Antibody Fv designs against Mycobacterium tuberculosis Rv2302

An arginine on a helix near the C-terminus marks this site on Rv2302, an uncharacterized protein of Mycobacterium tuberculosis. Charged residues and alanines surround it, and valines lie on nearby strands. All structures here are modeled, so every effect on binding is a prediction, not a measurement.

Target: MHAKVGDYLVVKGTTTERHDQHAEIIEVRSADGSPPYVVRWLVNGHETTVYPGSDAVVVTATEHAEAEKRAAARAGHAAT

Starting Fv: VH: QVQLVQSGAEVKKPGSSVKVSCKASGGSISRRYTHWVRQAPGQGLEWMGEIFVILSKIDYNQRFKGRVTITADESTSTAYMELSSLRSEDTAVYYCARGSDDDDSEAFAIWGQGTLVTVSS VL: DIVMTQTPLSLSVTPGQPASISCRSSQSLVSSDGETYLHWYLQKPGQSPQLLIYEASNRFSGVPDRFSGSGSGTDFTLKISRVEAEDVGVYYCMQDLHDPITFGQGTKLEIK

Here is the predicted structure of the unmutated complex.
Amino acid sequence: MHAKVGDYLVVKGTTTERHDQHAEIIEVRSADGSPPYVVRWLVNGHETTVYPGSDAVVVTATEHAEAEKRAAARAGHAAT
Amino acid sequence: QVQLVQSGAEVKKPGSSVKVSCKASGGSISRRYTHWVRQAPGQGLEWMGEIFVILSKIDYNQRFKGRVTITADESTSTAYMELSSLRSEDTAVYYCARGSDDDDSEAFAIWGQGTLVTVSS
Amino acid sequence: DIVMTQTPLSLSVTPGQPASISCRSSQSLVSSDGETYLHWYLQKPGQSPQLLIYEASNRFSGVPDRFSGSGSGTDFTLKISRVEAEDVGVYYCMQDLHDPITFGQGTKLEIK
Repeated sequence: MHAKVGDYLVVKGTTTERHDQHAEIIEVRSADGSPPYVVRWLVNGHETTVYPGSDAVVVTATEHAEAEKRAAARAGHAAT
Repeated sequence: QVQLVQSGAEVKKPGSSVKVSCKASGGSISRRYTHWVRQAPGQGLEWMGEIFVILSKIDYNQRFKGRVTITADESTSTAYMELSSLRSEDTAVYYCARGSDDDDSEAFAIWGQGTLVTVSS
Repeated sequence: DIVMTQTPLSLSVTPGQPASISCRSSQSLVSSDGETYLHWYLQKPGQSPQLLIYEASNRFSGVPDRFSGSGSGTDFTLKISRVEAEDVGVYYCMQDLHDPITFGQGTKLEIK
């Protein structure tokens, strides 16, 4: 697993009632992008160190931006 | 080259449900939106909803509120659309569609072959 | 919902002659970043729709250069400089800036 600062970590839910957890990767200490990562969880903004298991995947900053493209375009928030 | 291959035609009774599959061949469904679009006989195109699998983002056209469920199975690269409480006006061809991997546009460059769902008593 | 209005709804064209199709949206399709969220599709008889033009003016890969798109804001135009027999079908504009995604009602193109 390899990631860069600004990528997202998605930890998959283990049951039908446990939802996926999303975090922004804010620190990568290794030179090759390997774990562990310091992340900021989107649900509550808390920052933790994560050693990702097989239930986690990296979503690149670019892929995440593509998923949010319409929402960002509607917001029009380049005004400042 | 990604292709979208859909399940076969179905005939359903009013009040029942239908689940249409859309398998990505030659690629993954996880990291792009998959959209569902329907077309009643002789009519135009109607967007039903979308899923971005890896981010668990699912959005529905509120016109179908409560009747449409979009899911996916990453292990088989297959998206699903289920429409419940079927009525005769739900008779249509149902398409899945997505953007091209070769540009950053979300325009629907790739379409499934369509699945005819006929609702009759 | 954003209403996408196409004119004309039907077009009959002599081969080799130009054709022009208008699409008007009820709200602007240009975001503050300057991108335009308007796309054109052709559905040939018995086929799935196919992408022709994305972001108002960009031809999709493999689309002949006789197809061109233009417009900004709420008014958009698809032009075919010389209509060929293979261009027969129904043309749809689509917007994907505002939720829900909406299509125009379609313009049927036939050969005289």

The prefixes H: and L: mark the binder's heavy and light chains, and unprefixed residues belong to the target. Numbering is sequential along each chain.

At the start, H:Glu50, H:Glu106 and L:Asp99 form salt bridges with that arginine, Arg70. H:Tyr33 and H:Phe52 rest against Ala67, H:Arg31 pairs with Glu63, and CDR-H2 covers Val57 and Val59. Each design is made from and compared with the incumbent, the best design so far.

1. H:p.Ile54Val/H:p.Ser56Gly is predicted to strengthen binding and becomes the incumbent. In CDR-H2, the shorter valine still covers Val57 and Val59, and its backbone adds a hydrogen bond to Lys12. Glycine gives up the serine's hydrogen bond to Asp20. A trimmer, more flexible loop may settle better against the strands, though neither substitution is tested alone.

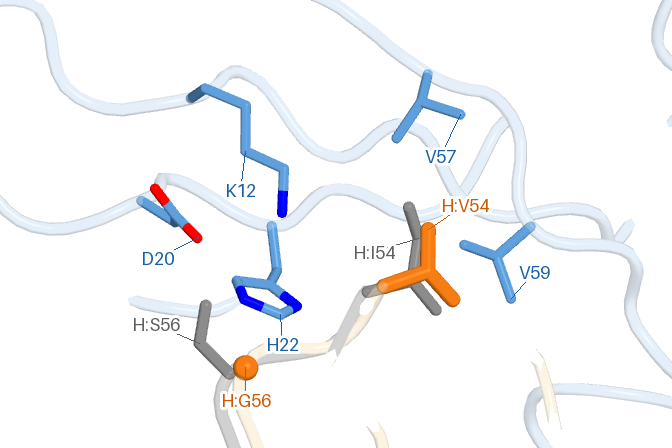
H:p.Ile54Val/H:p.Ser56Gly, with old side chains in gray, new ones in orange, and target Lys12, Asp20, His22, Val57 and Val59 in blue. In every panel, a dashed line is a polar contact in that particular model; only those that persist from model to model count as bonds in the text.

2. H:p.Glu106Ser probably scores below the incumbent and is dropped. This CDR-H3 glutamate lies against Lys69 in the incumbent, whereas serine only grazes it. The salt bridges from H:Arg32 to Glu66 and from L:Glu35 to Lys69 also disappear, perhaps outweighing new contacts with Glu63 and His77.

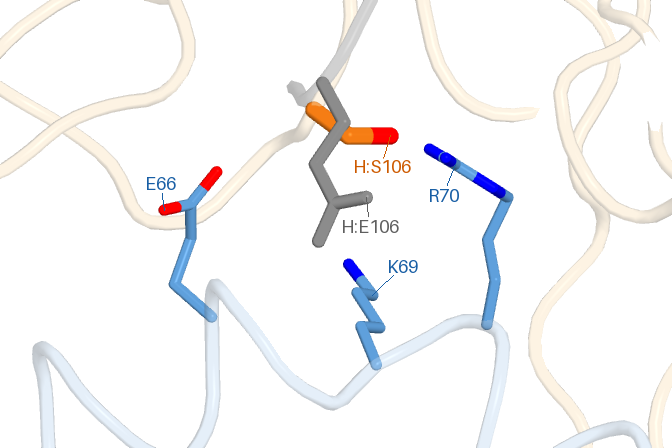
H:p.Glu106Ser beside target Glu66, Lys69 and Arg70.

3. H:p.Glu106Gly is expected to help and is carried forward. Glycine loses the glutamate's contact with Lys69, but nearby H:Asp104 gains a salt bridge to that lysine, and L:Asp96 settles against Arg70. Serine also removes the charge, so the benefit more plausibly comes from the room or backbone freedom that glycine gives CDR-H3.

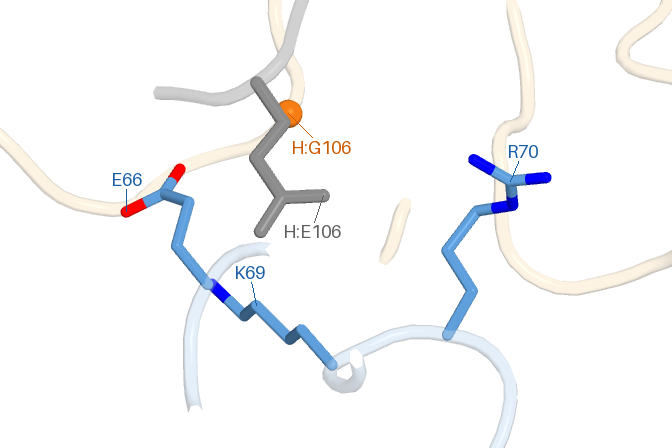
H:p.Glu106Gly beside target Glu66, Lys69 and Arg70.

4. With H:p.Asp103Ser/L:p.His98Tyr, predicted binding is weaker, and the incumbent stays. Neither residue at H:103 in CDR-H3 holds a target contact. In CDR-L3, histidine skims Arg74 and His77, while tyrosine presses against Ala73 and Arg74. The Fv shifts, and H:Asp104 loses its salt bridge and backbone hydrogen bond to Lys69, ending up near the like-charged Glu66. The added packing seems a poor exchange for that pairing.

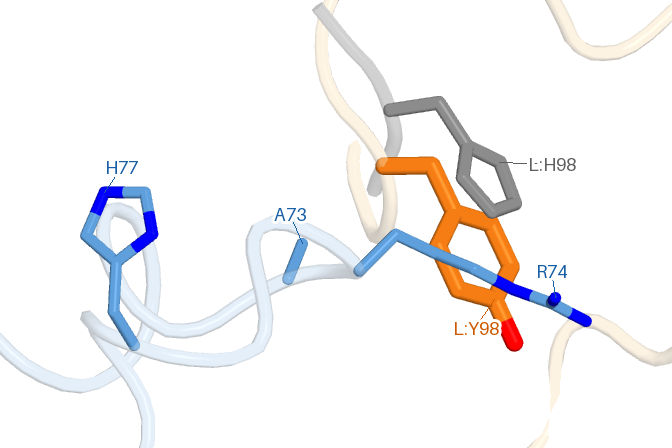
L:p.His98Tyr with target Ala73, Arg74 and His77.

5. L:p.Val30Leu/L:p.His98Tyr scores below the incumbent and is set aside. Leucine in CDR-L1 loses the valine's faint contact with His77. Tyrosine replaces the histidine's light touch with packing from Ala71 through Arg74. Again the Fv moves and H:Asp104 releases Lys69, which suggests that the shared tyrosine pushes the binder out of register.

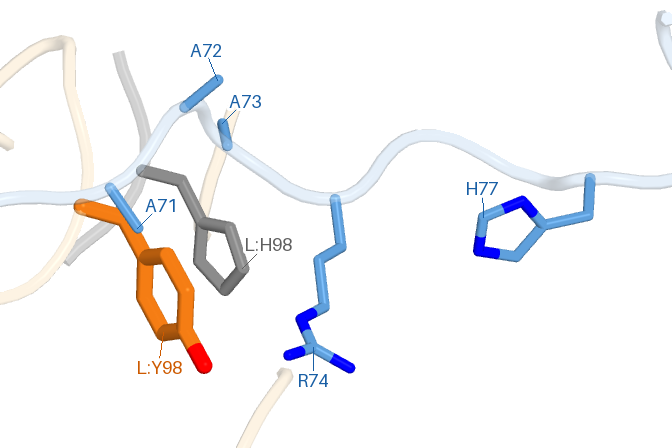
L:p.His98Tyr with target Ala71, Ala72, Ala73, Arg74 and His77.

6. H:p.Ser30Gly/L:p.His98Phe leaves predicted binding about the same and is not kept. Position H:30 in CDR-H1 has no lasting contact either way, and phenylalanine, like histidine, only brushes Arg74 and His77. Changes elsewhere may cancel: the H:Val53 backbone gains a hydrogen bond to Lys12, while H:Val54 leaves Val57. An aromatic ring at L:98 thus seems tolerable when it stays at the margin.

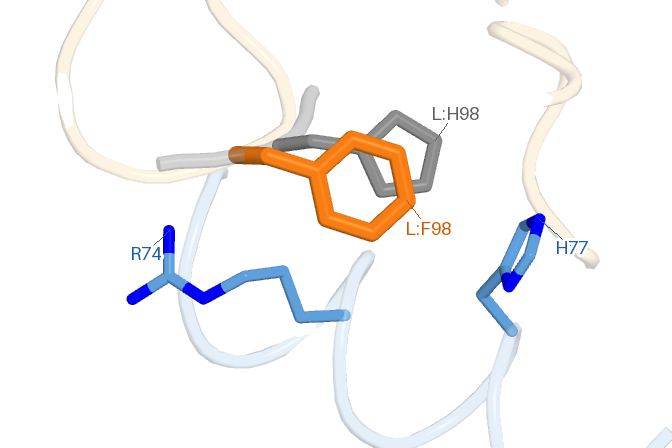
L:p.His98Phe near target Arg74 and His77.

7. L:p.Leu97Gln is expected to hurt, so leucine stays. This CDR-L3 leucine rests on Ala73 and makes a backbone hydrogen bond to Arg74. Glutamine does neither, merely skirting Lys69 through Ala72, and the shifted Fv loses the H:Asp104 salt bridge to Lys69. A polar amide is presumably a poorer partner for an alanine methyl group.

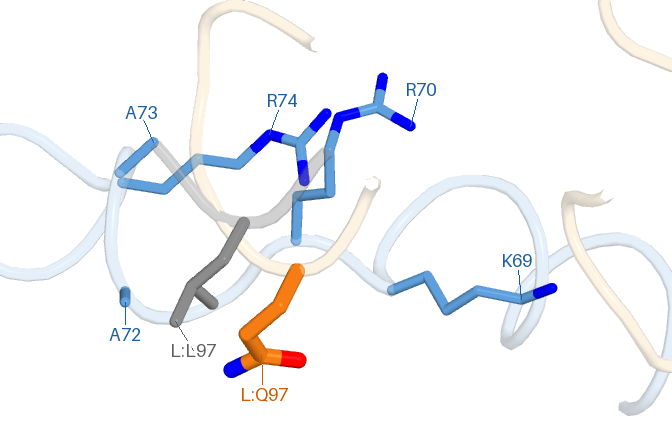
L:p.Leu97Gln with target Lys69, Arg70, Ala72, Ala73 and Arg74.

8. H:p.Val54Ile/H:p.Lys57Glu scores slightly below the incumbent and is dropped. Isoleucine keeps Val57 but loses Val59. Further along CDR-H2, lysine lies against Ala67 and pairs with Glu68, whereas glutamate pairs with Lys12 and Arg74 in a shifted complex. Its closeness to the acidic Asp20, and the withdrawal of H:Leu55 from His22 and His64, may offset those new salt bridges.

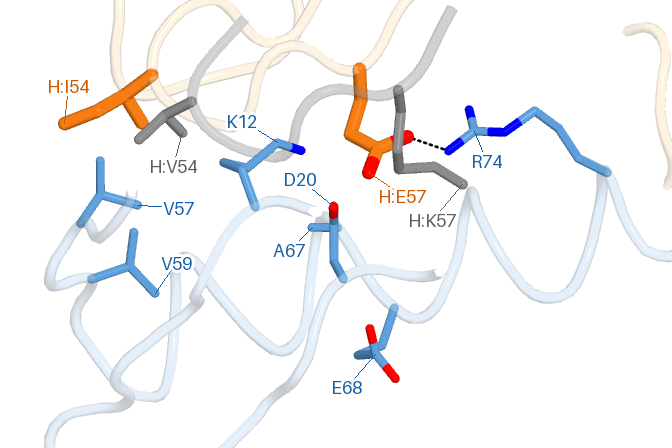
H:p.Val54Ile/H:p.Lys57Glu among target Lys12, Asp20, Val57, Val59, Ala67, Glu68 and Arg74.

9. L:p.Asp96Gln/L:p.Asp99Gln is far less likely to bind, by the model, and is discarded. In the incumbent's CDR-L3, L:Asp96 meets Arg70 through packing and a backbone hydrogen bond, and L:Asp99 forms salt bridges with Arg70 and Arg74. The variant cannot be placed reliably, so its contacts are unknown. Removing the charge that pairs with these arginines is a likely cause, though the substitutions are not separated.

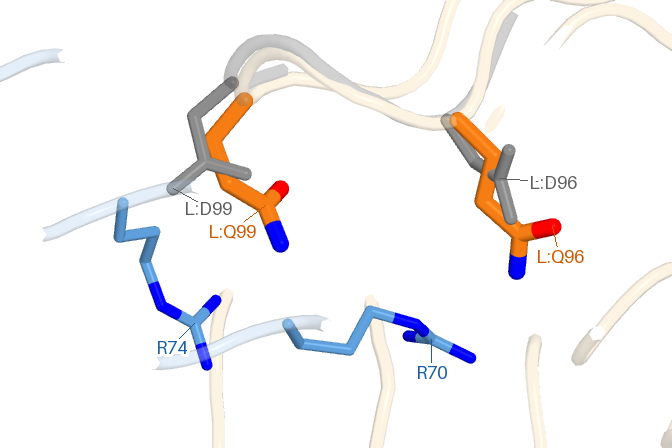
L:p.Asp96Gln/L:p.Asp99Gln with target Arg70 and Arg74.

10. H:p.Arg31Lys/L:p.Val30Leu is predicted to weaken binding and is not adopted. Lysine in CDR-H1 keeps the hydrogen bond to the Val58 backbone and still lies along Glu63, but loses the salt bridge to it. Leucine grazes His77 much as valine does, and H:Asp104 parts from Lys69. Arginine's broad guanidinium group may serve Val58 and Glu63 together in a way that an amine cannot.

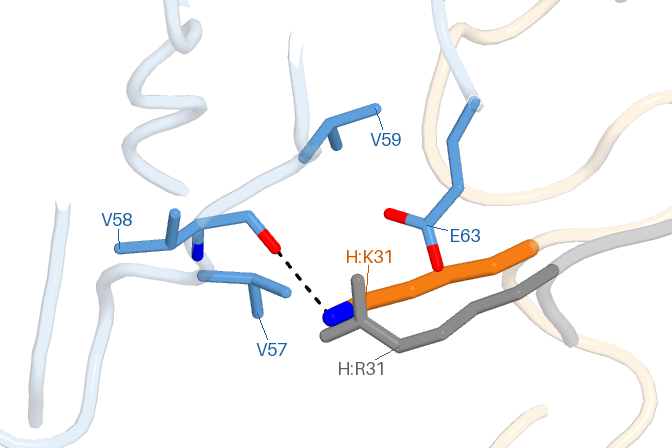
H:p.Arg31Lys beside target Val57, Val58, Val59 and Glu63.

11. H:p.Tyr33Leu/L:p.His98Thr scores far below the incumbent, which stands. The CDR-H1 tyrosine sits on Ala67 and hydrogen-bonds to its backbone, while the histidine hardly reaches the target. No dependable arrangement emerges for the variant. Leucine has neither ring nor hydroxyl, making the heavy-chain substitution the likelier cause.

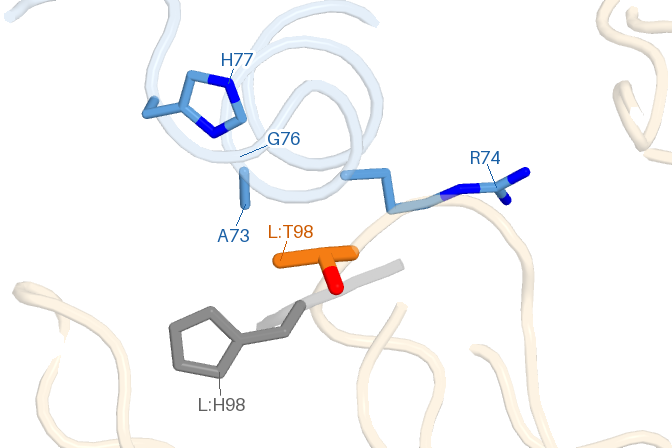
L:p.His98Thr with target Ala73, Arg74, Gly76 and His77.

12. H:p.Lys57Glu/L:p.Tyr37Gly scores about level with the incumbent and is not kept. Glutamate trades Ala67 and Glu68 for a salt bridge to Arg74, again close to Asp20. Glycine removes the CDR-L1 tyrosine's packing against Lys69 and Ala73. As the Fv shifts, H:Tyr33 moves from Ala67 to Glu66 and Arg70, which may compensate.

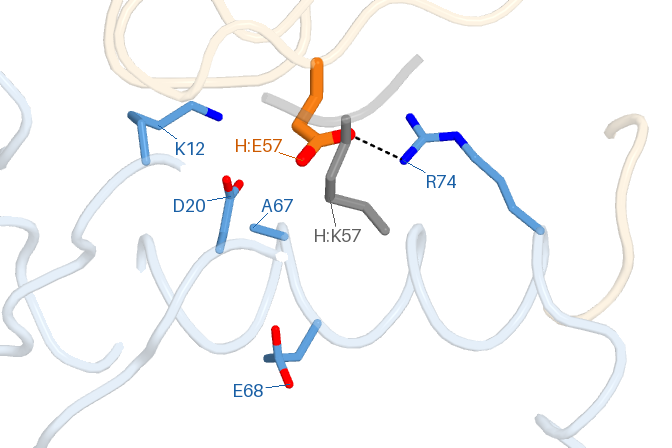
H:p.Lys57Glu among target Lys12, Asp20, Ala67, Glu68 and Arg74.

13. With L:p.Glu35Lys/L:p.Tyr37Asp, predicted binding is essentially unchanged, and the incumbent remains. Lysine at L:35 forfeits the salt bridge to Lys69, but aspartate at L:37 forms its own in place of the tyrosine's packing. H:Tyr33 again slides to Glu66 and Arg70 as the Fv moves. Lys69 appears to accept an acidic partner from either CDR-L1 position.

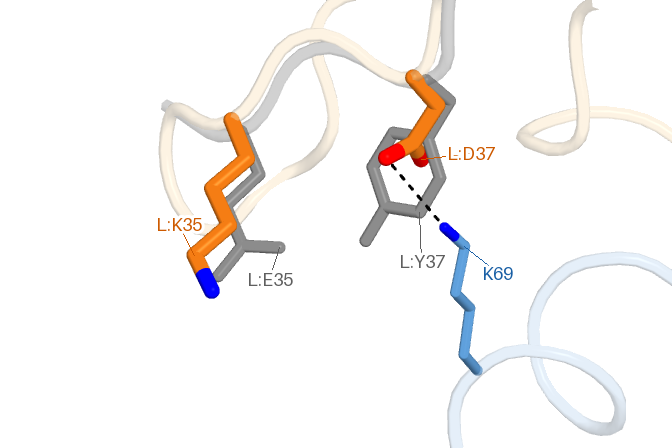
L:p.Glu35Lys/L:p.Tyr37Asp at target Lys69, with the old binder laid onto the new pose.

14. H:p.Tyr33Ile/L:p.Ser31Ile is expected to hurt greatly and is discarded. It replaces both the tyrosine on Ala67 and the small CDR-L1 serine against Ala73, and the model finds no trustworthy placement. Crowding at L:31 may contribute, but together with design 11 this suggests that an aliphatic side chain cannot stand in for H:Tyr33.

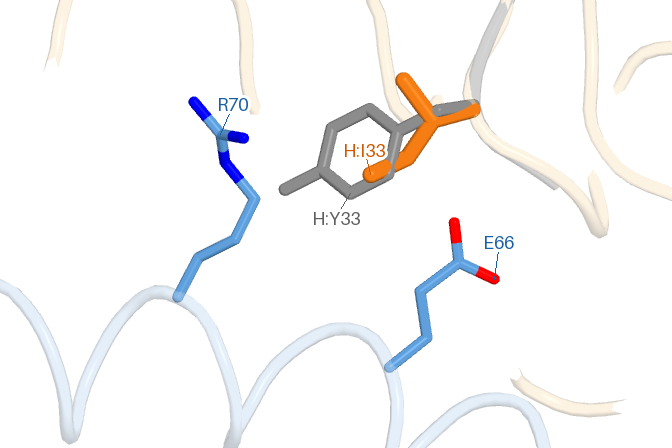
H:p.Tyr33Ile with target Glu66 and Arg70, the old binder superposed on the new pose.

15. H:p.Phe52Leu/L:p.Asp96Asn scores slightly above the incumbent and replaces it. Leucine in CDR-H2 covers Ala67 as phenylalanine does. Asparagine keeps the backbone hydrogen bond to Arg70, though not the packing, so charge at L:96 looks dispensable and suspicion in design 9 falls more on the loss of L:Asp99. The Fv shifts, taking H:Tyr33 from Ala67 to Glu66 and Arg70. That move also occurs in designs with no gain, so the contacts do not clearly explain this one.

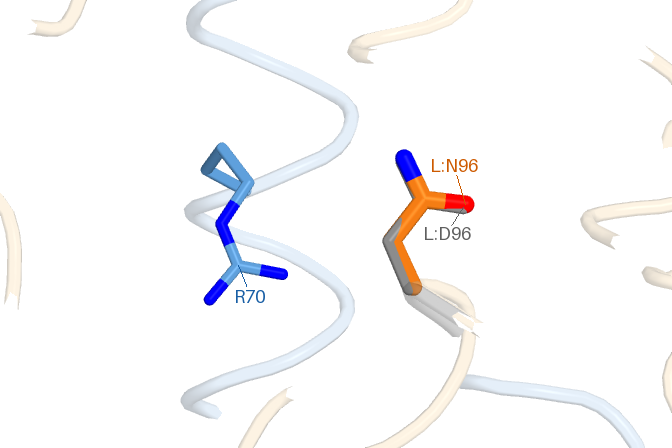
L:p.Asp96Asn at target Arg70, with the old binder overlaid on the new pose.

16. With H:p.Arg32Asn/L:p.His98Thr, predicted binding is stronger, and both substitutions are kept. Asparagine in CDR-H1 gives up the arginine's packing and salt bridge with Glu66. Position L:98 stays peripheral, with histidine skimming Ala79 and Thr80, and threonine skimming Ala73, Gly76 and His77. The gain may be indirect: H:Tyr33 regains Ala67, and L:Asp99 forms a backbone-to-backbone hydrogen bond with Ala73. Threonine's acceptance here further implicates the loss of H:Tyr33 in design 11.

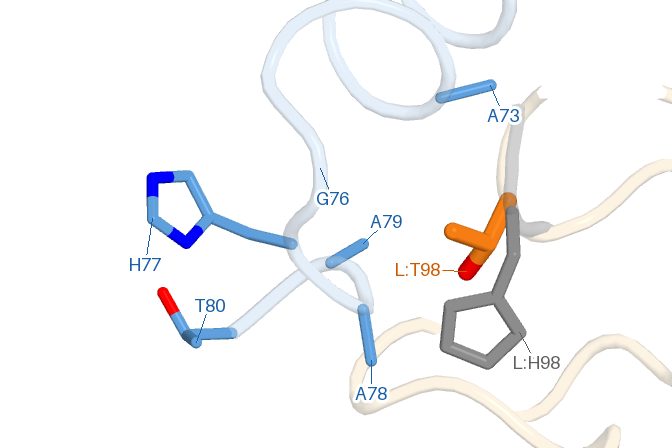
L:p.His98Thr with target Ala73 and Gly76 through Thr80.

17. H:p.Arg31Phe/L:p.Thr98Trp is much less likely to bind, by the model, and the incumbent holds. The modeled complex is too uncertain to yield contacts. Phenylalanine cannot reproduce the arginine's hydrogen bond to the Val58 backbone or its salt bridge with Glu63, and tryptophan adds bulk where threonine only brushes the target. Either substitution could be responsible.

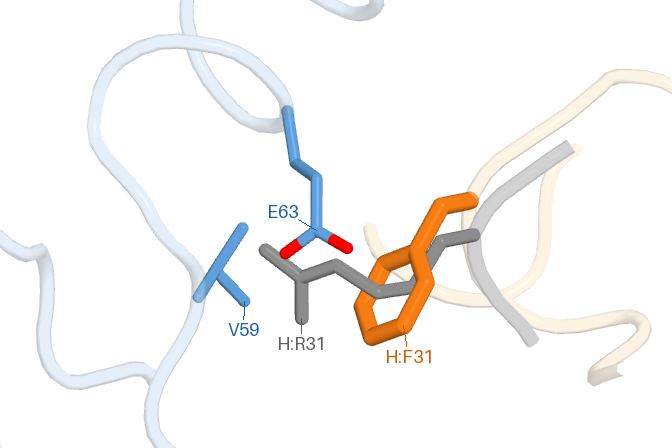
H:p.Arg31Phe with target Val59 and Glu63, the old binder laid onto the new pose.

Design 16 is the best of the series, with predicted binding far stronger than that of the start. It carries H:p.Arg32Asn/H:p.Phe52Leu/H:p.Ile54Val/H:p.Ser56Gly/H:p.Glu106Gly and L:p.Asp96Asn/L:p.His98Thr.

Final Fv: VH: QVQLVQSGAEVKKPGSSVKVSCKASGGSISRNYTHWVRQAPGQGLEWMGEILVVLGKIDYNQRFKGRVTITADESTSTAYMELSSLRSEDTAVYYCARGSDDDDSGAFAIWGQGTLVTVSS VL: DIVMTQTPLSLSVTPGQPASISCRSSQSLVSSDGETYLHWYLQKPGQSPQLLIYEASNRFSGVPDRFSGSGSGTDFTLKISRVEAEDVGVYYCMQNLTDPITFGQGTKLEIK

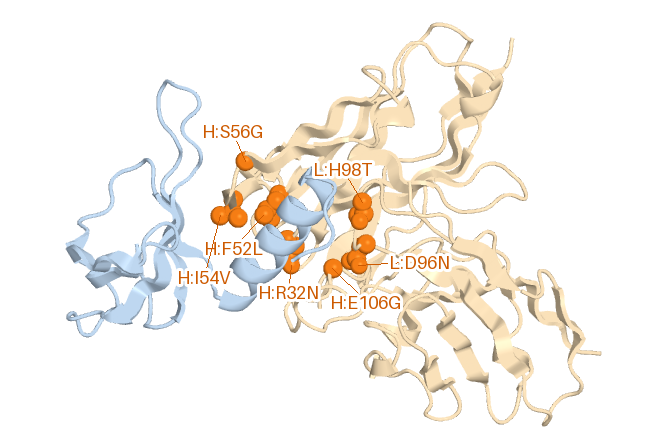
The whole final complex, with the target in pale blue, the binder in pale orange and side chains that differ from the start as orange spheres.

Against this target, the predictions favor acidic side chains around the basic residues of the helix. H:Glu50 and L:Asp99 pair with Arg70, H:Glu50 and H:Asp59 with Arg74, and H:Asp104, L:Glu35 and L:Glu55 with Lys69. They also favor tyrosine at H:33, lying across Glu66, Ala67 and Arg70, and arginine at H:31, linking Glu63 to the Val58 backbone. Modest hydrophobic side chains suit the flanks, with H:Val54 on Val59, H:Leu55 on Val10 and L:Leu97 on Ala78. Glycine is preferred at H:106, apparently because it lets a neighbor reach Lys69.

The changes to avoid, mostly inferred from paired substitutions, are an aliphatic residue at H:33, replacement of H:Arg31, neutralization of L:Asp99, glutamine at L:97, and tyrosine or tryptophan at L:98. Extra packing at the rim is not expected to help when it pulls H:Asp104 away from Lys69.